Researcher: The target is a DUF4254 domain-containing protein from Nocardia: MTTGQLPAKHQVLQACRGDHPEDNPLLRCAHELTTLHERRISADRRSADEIDALRASLVRDIDRWITVQLPPAHGAAHVHTETVGAVIDRLAQFTANAYAALASASEWDLWDAWQRLAELAVGYDDLAAEVCAGVRRLPGAS

The starting antibody Fv, with heavy (HC) and light (LC) chains each numbered sequentially, is: VH: QITLKESGPTLVKPTQTLTLTCTFSGFSLSTSDMVVSWIRQPPGKALEWLALIYGNDLKGNNPSLKSRLTVTKDTSKNQVVLTMTNMDPVDTATYYCARRRFLRSIDYWGQGTLVTVSS VL: DIQMTQSPSSLSTSVGDRVTITCRASQGIVIFLAWYQQKPGKAPKLLIYEDVNLQSGVASRFSGSGSGTDFTFTISSLQPEDVATYFCQQSIVFPETFGQGTKLEIK

A model of the two together, with the target as the first chain:
């Protein structure tokens, strides 16, 4: 657990899987987002719209929590095109998709889904480190 | 308490088929994300992954050995069976079965069984 | 296939010394790397999973770090019972592959 910093990729992935989520608002939202993505896979259009609204609310909750926890970005900071909440939503989606691919007939498709999840997790760590250091500014931040 | 144990012949002649059984306890393959893997270690050499089987019966084989390997399971007996055809002296190794969950590392190994291939 | 190359292949050092073993993947994006300890005639034992996480029941002197292609396993203060072969495993790119191992001995 990082004090005054964002959780590391392995904590976020553990939260998505439900393995041992910390009592941390970001990690709780990561778990909830994964559950929503699992439901979305077989949802009809009406249910999918409702799920997407709930996901958007969770993404906003993550991003607001981050804004409260971290100091303002440096004046020379670069603006990132995705928020941390949006990246966590994608990690949750890729986690749900990896479990859905488990029913796949092809072990290669399963390993590919796993590899894509791992690549995004590394990208999250890079983003989180830069945001914590004030090197990157999130979209919409004052 | 999770345990795995390998059983089968310890001596096999070249060209014969090897059949090994992994019997485990403390977990079940009725859960779709549970995985049992087969790995071997030739004397003094690196471990080589052979095959795996999921609780939902999805399977994977090492491509370098794919035509020689068959993996099956019997969930009610808590067993996984590896069959490897056309054995050769280079296949002499300690054979392990091991457990993991999907998206996680191997966390429990059997004690291993040495299989010698000799004419 | 991803090749996992460990260094050194063997190491002899004194009780209390810090031990560092490295594992390099032949292509990037390897994560969820695991480190195992194997004593002669015994099955491997998981020490570190998902790059940095200490397995339950494993002593805190063991640690892992790194990302991408370069990973490090550390024993902060070598103990007599740590004499073993240590190896890494990647399980993200099919097929799973293992490092060739590092044999650790005490002088």
């Amino acid at each position: 657990m990082t004090t005054g910093q964002l959780p590391a990729k392995h904590q976020v992935l553990q939260a998505c899987r439900g393995d041992h989520p910390e009592d941390n608002p970001l990690l709780r939202c990561a778990h909830e987002l994964t559950t929503l993505h699992e439901r979305r896979i077989s949802a009809d259009r009406r249910s999918a719209d409702e799920i997407d609204a709930l996901r958007a609310s969770l993404v906003r909750d993550i991003d607001r929590w981050i804004t409260v926890q971290l100091p303002p970005a440096h004046g020379a900071a670069h603006v990132h095109t995705e928020t941390v909440g949006a990246v966590i939503d994608r990690l949750a989606q890729f986690t749900a998709n990896a479990y859905a691919a488990l029913a796949s007939a092809s072990e290669w498709d399963l390993w590919d889904a796993w590899q894509r999840l791992a690549e995004l997790a590394v990208g999250y760590d890079d983003l989180a480190a830069e945001v914590c250091a004030g090197v990157r500014r999130l979209p919409g931040a004052s | 308490q999770i345990t795995l144990k390998e059983s089968g012949p310890t001596l096999v002649k070249p060209t014969q088929t090897l059949t090994l059984t992994c019997t485990f306890s403390g977990f079940s393959l009725s859960t779709s994300d549970m995985v049992v893997s087969w790995i071997r270690q030739p004397p003094g050499k690196a471990l080589e992954w052979l095959a795996l089987i999921y609780g939902n019966d999805l399977k994977g084989n090492n491509p370098s050995l794919k035509s020689r390997l068959t993996v099956t399971k019997d969930t009610s007996k808590n067993q996984v069976v590896l069959t490897m055809t056309n054995m050769d002296p280079v296949d002499t190794a300690t054979y392990y079965c091991a457990r993991r969950r999907f998206l996680r590392s191997i966390d429990y190994w059997g004690q291993g069984t040495l299989v010698t291939v000799s004419s | 296939d991803i090749q996992m190359t460990q260094s050194p292949s063997s190491l002899s050092t004194s009780v209390g010394d810090r031990v560092t073993i490295t594992c390099r993947a032949s292509q990037g994006i390897v994560i969820f790397l695991a480190w195992y300890q194997q004593k002669p005639g015994k099955a491997p034992k998981l020490l570190i999973y998902e790059d940095v996480n200490l397995q339950s029941g494993v002593a805190s002197r063991f640690s892992g770090s790194g990302s991408g292609t370069d990973f490090t396993f550390t024993i902060s203060s070598l103990q007599p019972e740590d004499v073993a072969t240590y190896f890494c495993q990647q399980s993200i790119v099919f097929p799973e592959t293992f490092g060739q191992g590092t044999k650790l001995e005490i002088k």

Modeller: All structures and outcomes here are computed predictions rather than measurements.

Researcher: Does the LC N53T mutant hold the target more tightly?

Modeller: Yes, its predicted grip tightens, and the substitution is kept. In CDR-L2, asparagine rests against target H10, whereas threonine hydrogen-bonds to target Q14. LC E50 also gains a bond to Q14, so better polar pairing may explain the improvement.

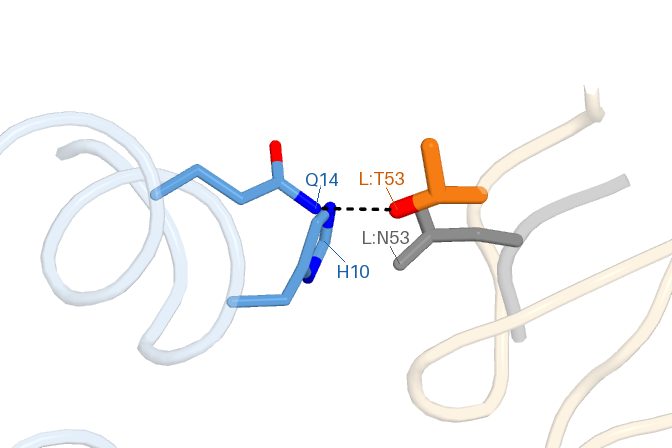
LC N53T, with the old side chain gray, the new one orange, and target H10 and Q14 blue. Dashes in these pictures mark polar contacts in a single prediction; only those that persist from model to model count as bonds in the text.

Researcher: Is HC V36S/LC I29L better or worse than the best design so far?

Modeller: Neither; predicted binding is about equal, so the pair is dropped. HC position 36, in CDR-H1, makes no lasting target contact either way, and LC position 29, in CDR-L1, loses only a glancing touch on target V122.

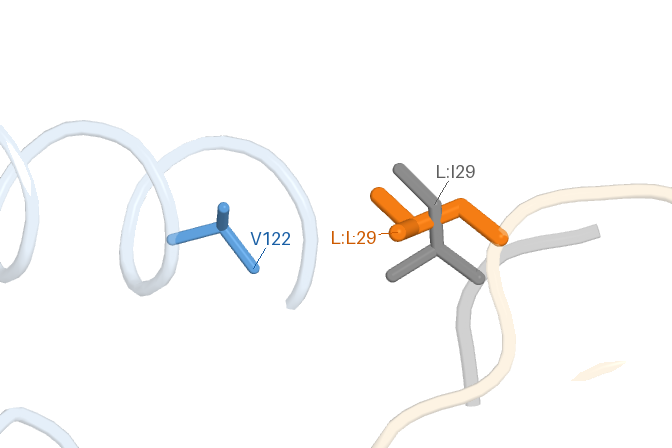
LC I29L with target V122.

Researcher: True or false: LC S91H would boost affinity.

Modeller: False; predicted affinity stays level, and serine stays. This CDR-L3 serine grazes target W111 and W114, while histidine merely brushes W114.

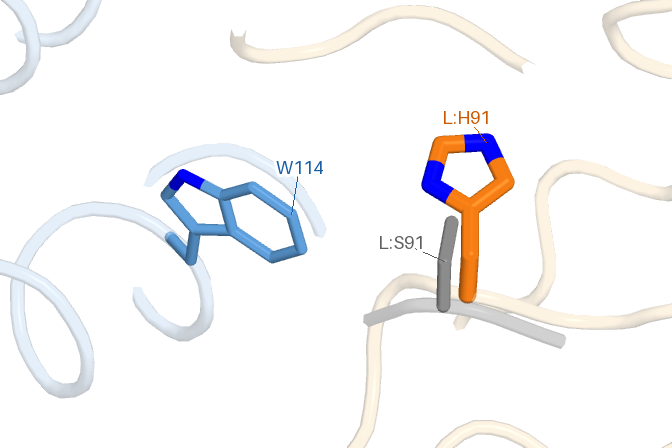
LC S91H with target W114.

Researcher: What is the expected outcome of LC I29L/I92D?

Modeller: Binding is likely improved, and both substitutions carry forward. LC L29 now lies against target A118, E119 and V122. In CDR-L3, position 92 trades target A118 for W111 while keeping W114. LC V93 gains target L110 and W114, and LC F94 gains E107, although HC Y54 and R100 lose contacts. The loop may sit better, but this mutant cannot assign credit to either substitution.

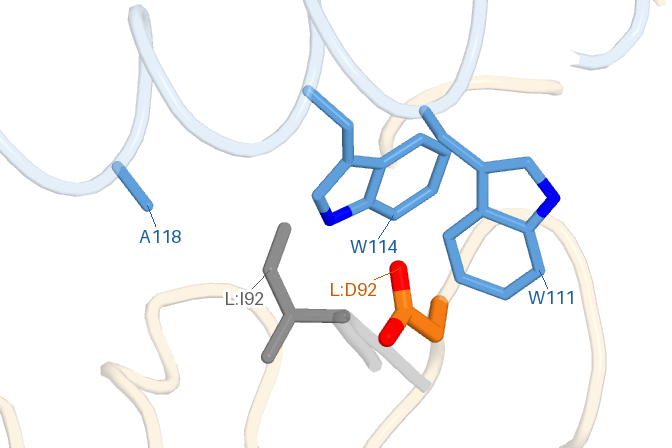
LC I92D with target W111, W114 and A118.

Researcher: What does HC V36S alone do to the interaction?

Modeller: It loosens the modelled interaction and is discarded. Neither residue steadily touches the target, yet LC L29, V93 and F94 lose contacts. The effect looks indirect, perhaps through weaker support within the antibody.

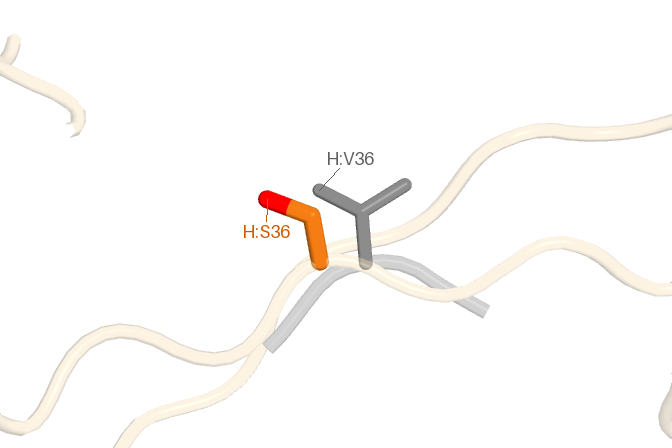
HC V36S, with no target residue close enough to draw.

Researcher: Does LC D92L grip more tightly?

Modeller: No, its predicted grip loosens, so aspartate stays. Leucine touches target W114 and A118, as the original isoleucine does, instead of W111 and W114. LC V93 and F94 lose their recent gains, suggesting that aspartate positions the loop better than these hydrophobic residues.

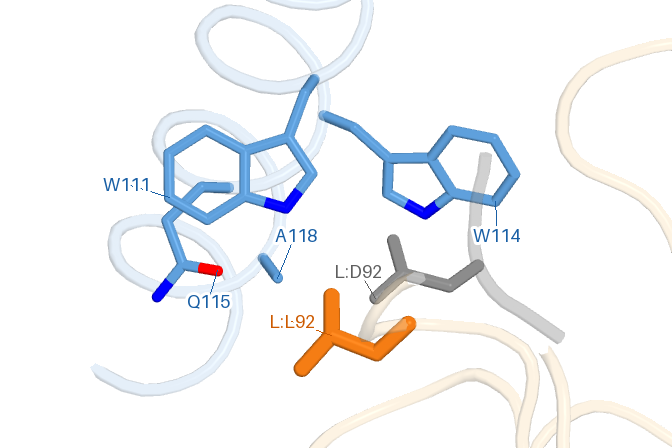
LC D92L with target W111, W114, Q115 and A118.

Researcher: Tell me whether LC I31Y binds better or worse.

Modeller: Far worse in the prediction, and it is dropped. The CDR-L1 isoleucine nestles against target K9, L117 and A118. Tyrosine instead meets H10 and L13 and hydrogen-bonds to R17. Its ring probably fits the original site poorly, and the new bond does not compensate.

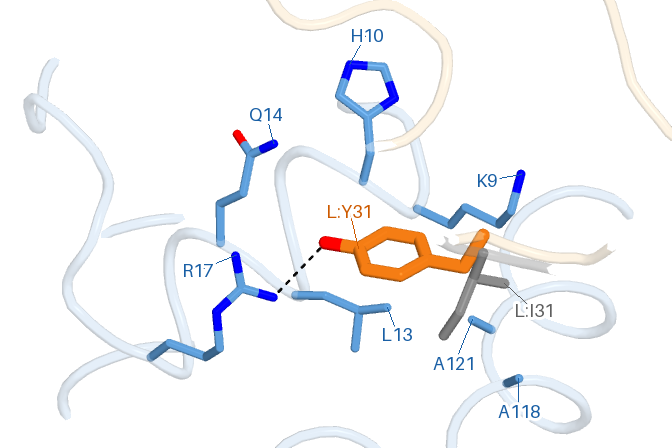
LC I31Y with target residues including K9, H10, L13, R17 and A118.

Researcher: True or false: HC F102I would raise affinity.

Modeller: False; predicted affinity falls sharply, so phenylalanine remains. From CDR-H3, its ring spans target A98, Y99, L102, L110 and W114. Isoleucine retains only Y99 and L102, and seems too small for this broad hydrophobic patch.

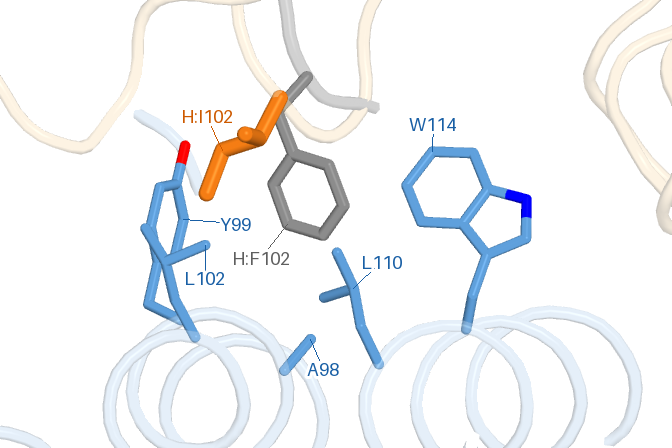
HC F102I with target A98, Y99, L102, L110 and W114.

Researcher: Report the expected outcome of LC I31L against the best design so far.

Modeller: Binding is likely impaired, and isoleucine stays. Leucine keeps target K9 and A118, swaps L117 for L13, and adds a backbone hydrogen bond with H10. However, LC D51 loses its salt bridge to target K9, and LC V52 loses target H10. Even altered branching apparently unsettles the neighbours.

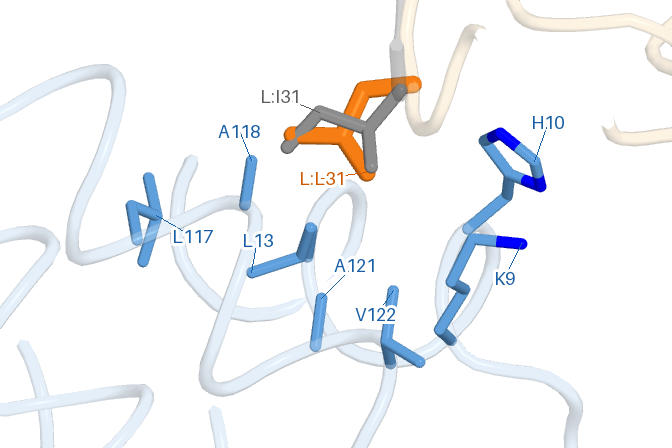
LC I31L with target residues including K9, H10, L13, L117 and A118.

Researcher: Say what the reversal LC T53N does to the interaction.

Modeller: Nothing notable; the predicted interaction holds, and threonine is retained. Both residues now hydrogen-bond to target Q14, with some contacts shuffled elsewhere. Threonine's earlier advantage may therefore depend on the surrounding sequence.

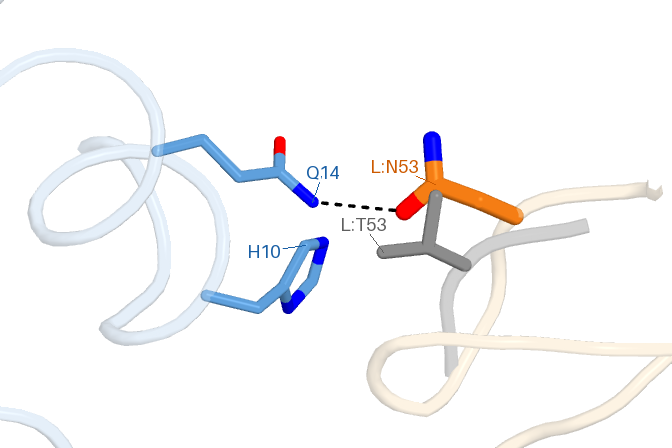
LC T53N with target H10 and Q14.

Researcher: Does the HC L103K mutant hold on more firmly?

Modeller: No, its modelled hold is much weaker, and it is set aside. The CDR-H3 leucine sits among target R17, Y99, W114 and L117, while lysine keeps only W114. A positive charge probably suits neither the largely hydrophobic surroundings nor the nearby arginine.

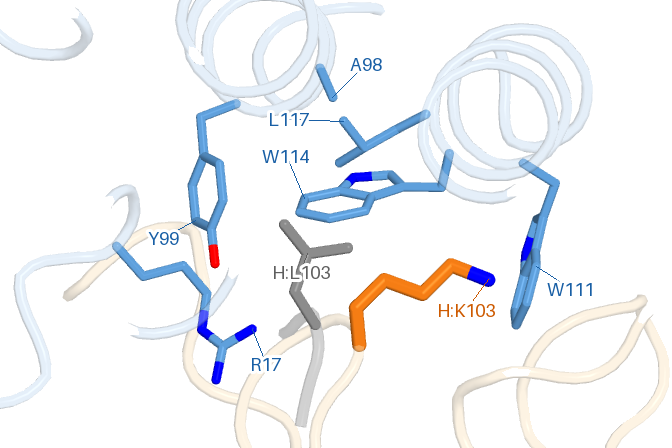
HC L103K with target residues including R17, Y99, W114 and L117.

Researcher: Does LC E50T leave binding better or worse?

Modeller: Predicted binding is far worse, so glutamate stays. In CDR-L2, it forms a salt bridge with target R17 and a hydrogen bond with Q14, despite the like charge of target D19 nearby. Short, neutral threonine touches only H10, and losing those polar links plausibly explains the drop.

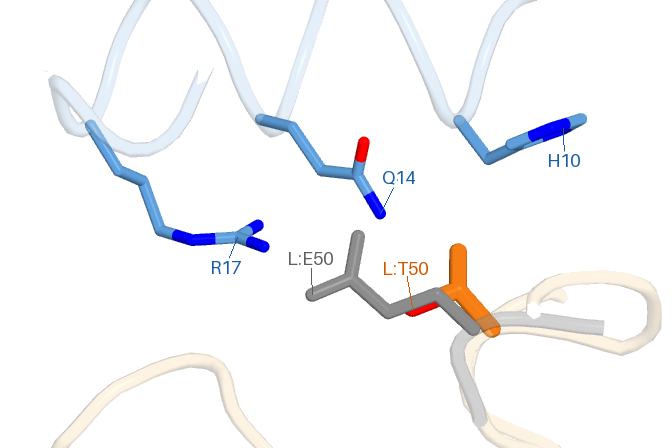
LC E50T with target H10, Q14 and R17.

Researcher: True or false: LC F94V would increase affinity.

Modeller: False; computed affinity goes down, and the mutant is dropped. The CDR-L3 phenylalanine leans on target E107 and W111. Valine makes no lasting contact, presumably because it lacks the reach.

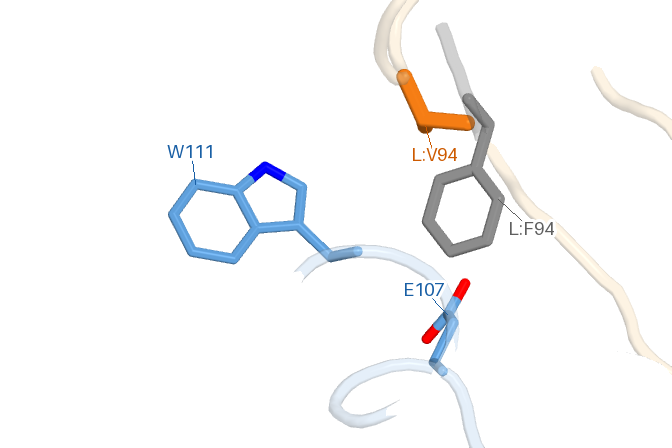
LC F94V with target E107 and W111.

Researcher: What binding outcome is expected for LC V52W?

Modeller: It is expected to be severely impaired, so valine stays. Both residues contact target H10 from CDR-L2, but LC L29 loses target E119, and LC V93 loses L110 and W114. The local contact does not explain the result, though the bulky ring may shift the antibody's seating.

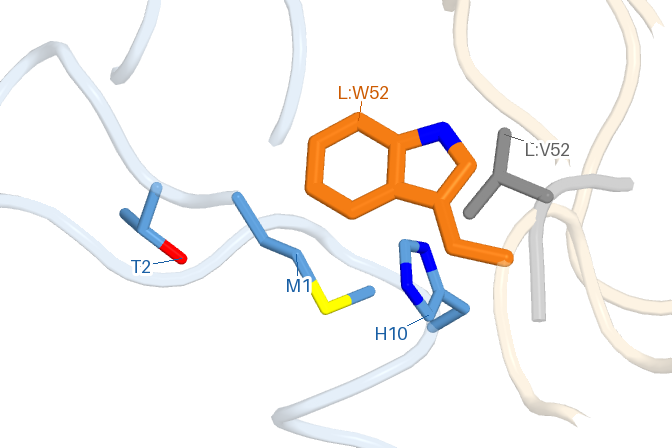
LC V52W with target M1, T2 and H10.

Researcher: What does LC P95S do to the interaction?

Modeller: It tightens the predicted interaction and is kept. The CDR-L3 proline only skims target W111, and serine has no stable contact. Meanwhile LC F94 gains target L110, and HC L58 gains A105. Removing proline's backbone constraint may let the loop settle more favorably.

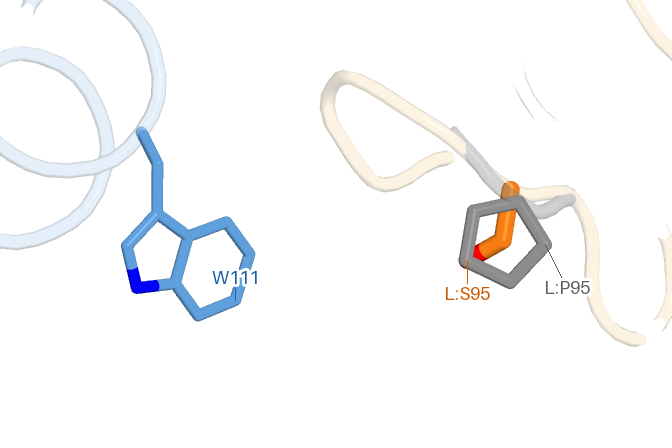
LC P95S with target W111.

Researcher: On this background, does LC S91H hold the target more tightly?

Modeller: Seemingly not; its predicted grip stays similar, and serine remains. Histidine rests more fully against target W114 than serine does, but that contact brings no evident benefit.

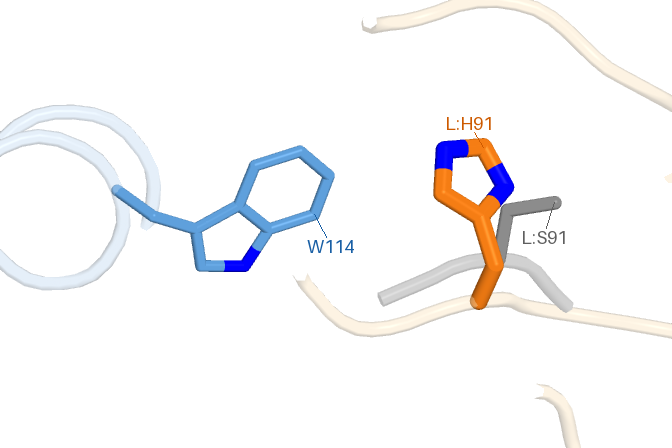
LC S91H beside target W114.

Researcher: Which design is best overall?

Modeller: The one carrying LC I29L/N53T/I92D/P95S, which has a confidently modelled interface and is predicted to bind far better than the start: VH: QITLKESGPTLVKPTQTLTLTCTFSGFSLSTSDMVVSWIRQPPGKALEWLALIYGNDLKGNNPSLKSRLTVTKDTSKNQVVLTMTNMDPVDTATYYCARRRFLRSIDYWGQGTLVTVSS VL: DIQMTQSPSSLSTSVGDRVTITCRASQGLVIFLAWYQQKPGKAPKLLIYEDVTLQSGVASRFSGSGSGTDFTFTISSLQPEDVATYFCQQSDVFSETFGQGTKLEIK

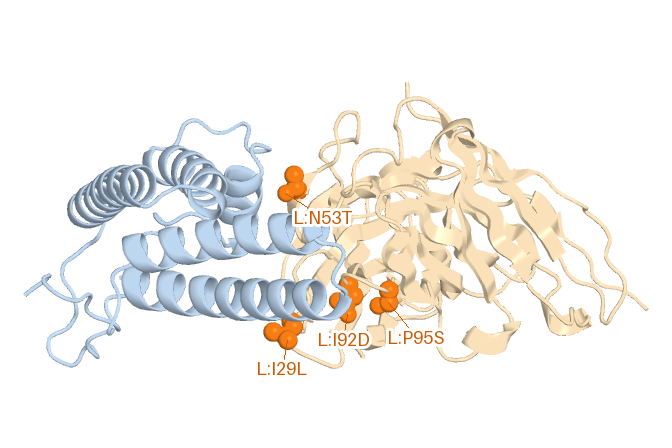
The final complex, with the target pale blue, the binder pale orange, and side chains that differ from the start as orange spheres.

Researcher: What does this target want from a binder?

Modeller: The predictions favor hydrophobic coverage of its helices. That means an aromatic ring at HC 102 across target A98, Y99, L102 and L110, and leucine at HC 103 against Y99, W114 and L117. Isoleucine at LC 31 fits beside target K9 and A118, and phenylalanine at LC 94 reaches E107 and L110.

Around that core, they favor matched polar groups, especially glutamate at LC 50 for target R17 and Q14. At LC 53, either threonine or asparagine can bond to target Q14. Salt bridges also join LC D51 to target K9 and HC R104 to target D19, though no mutant tests them directly. In CDR-L3, aspartate at 92 and serine at 95 are preferred, apparently for how they position their neighbours.

The predictions disfavor large rings at LC 31 or 52, leucine at LC 31 or 92, lysine at HC 103, and smaller side chains at HC 102, LC 50 or LC 94. They also favor keeping HC V36, even though it makes no steady contact with the target.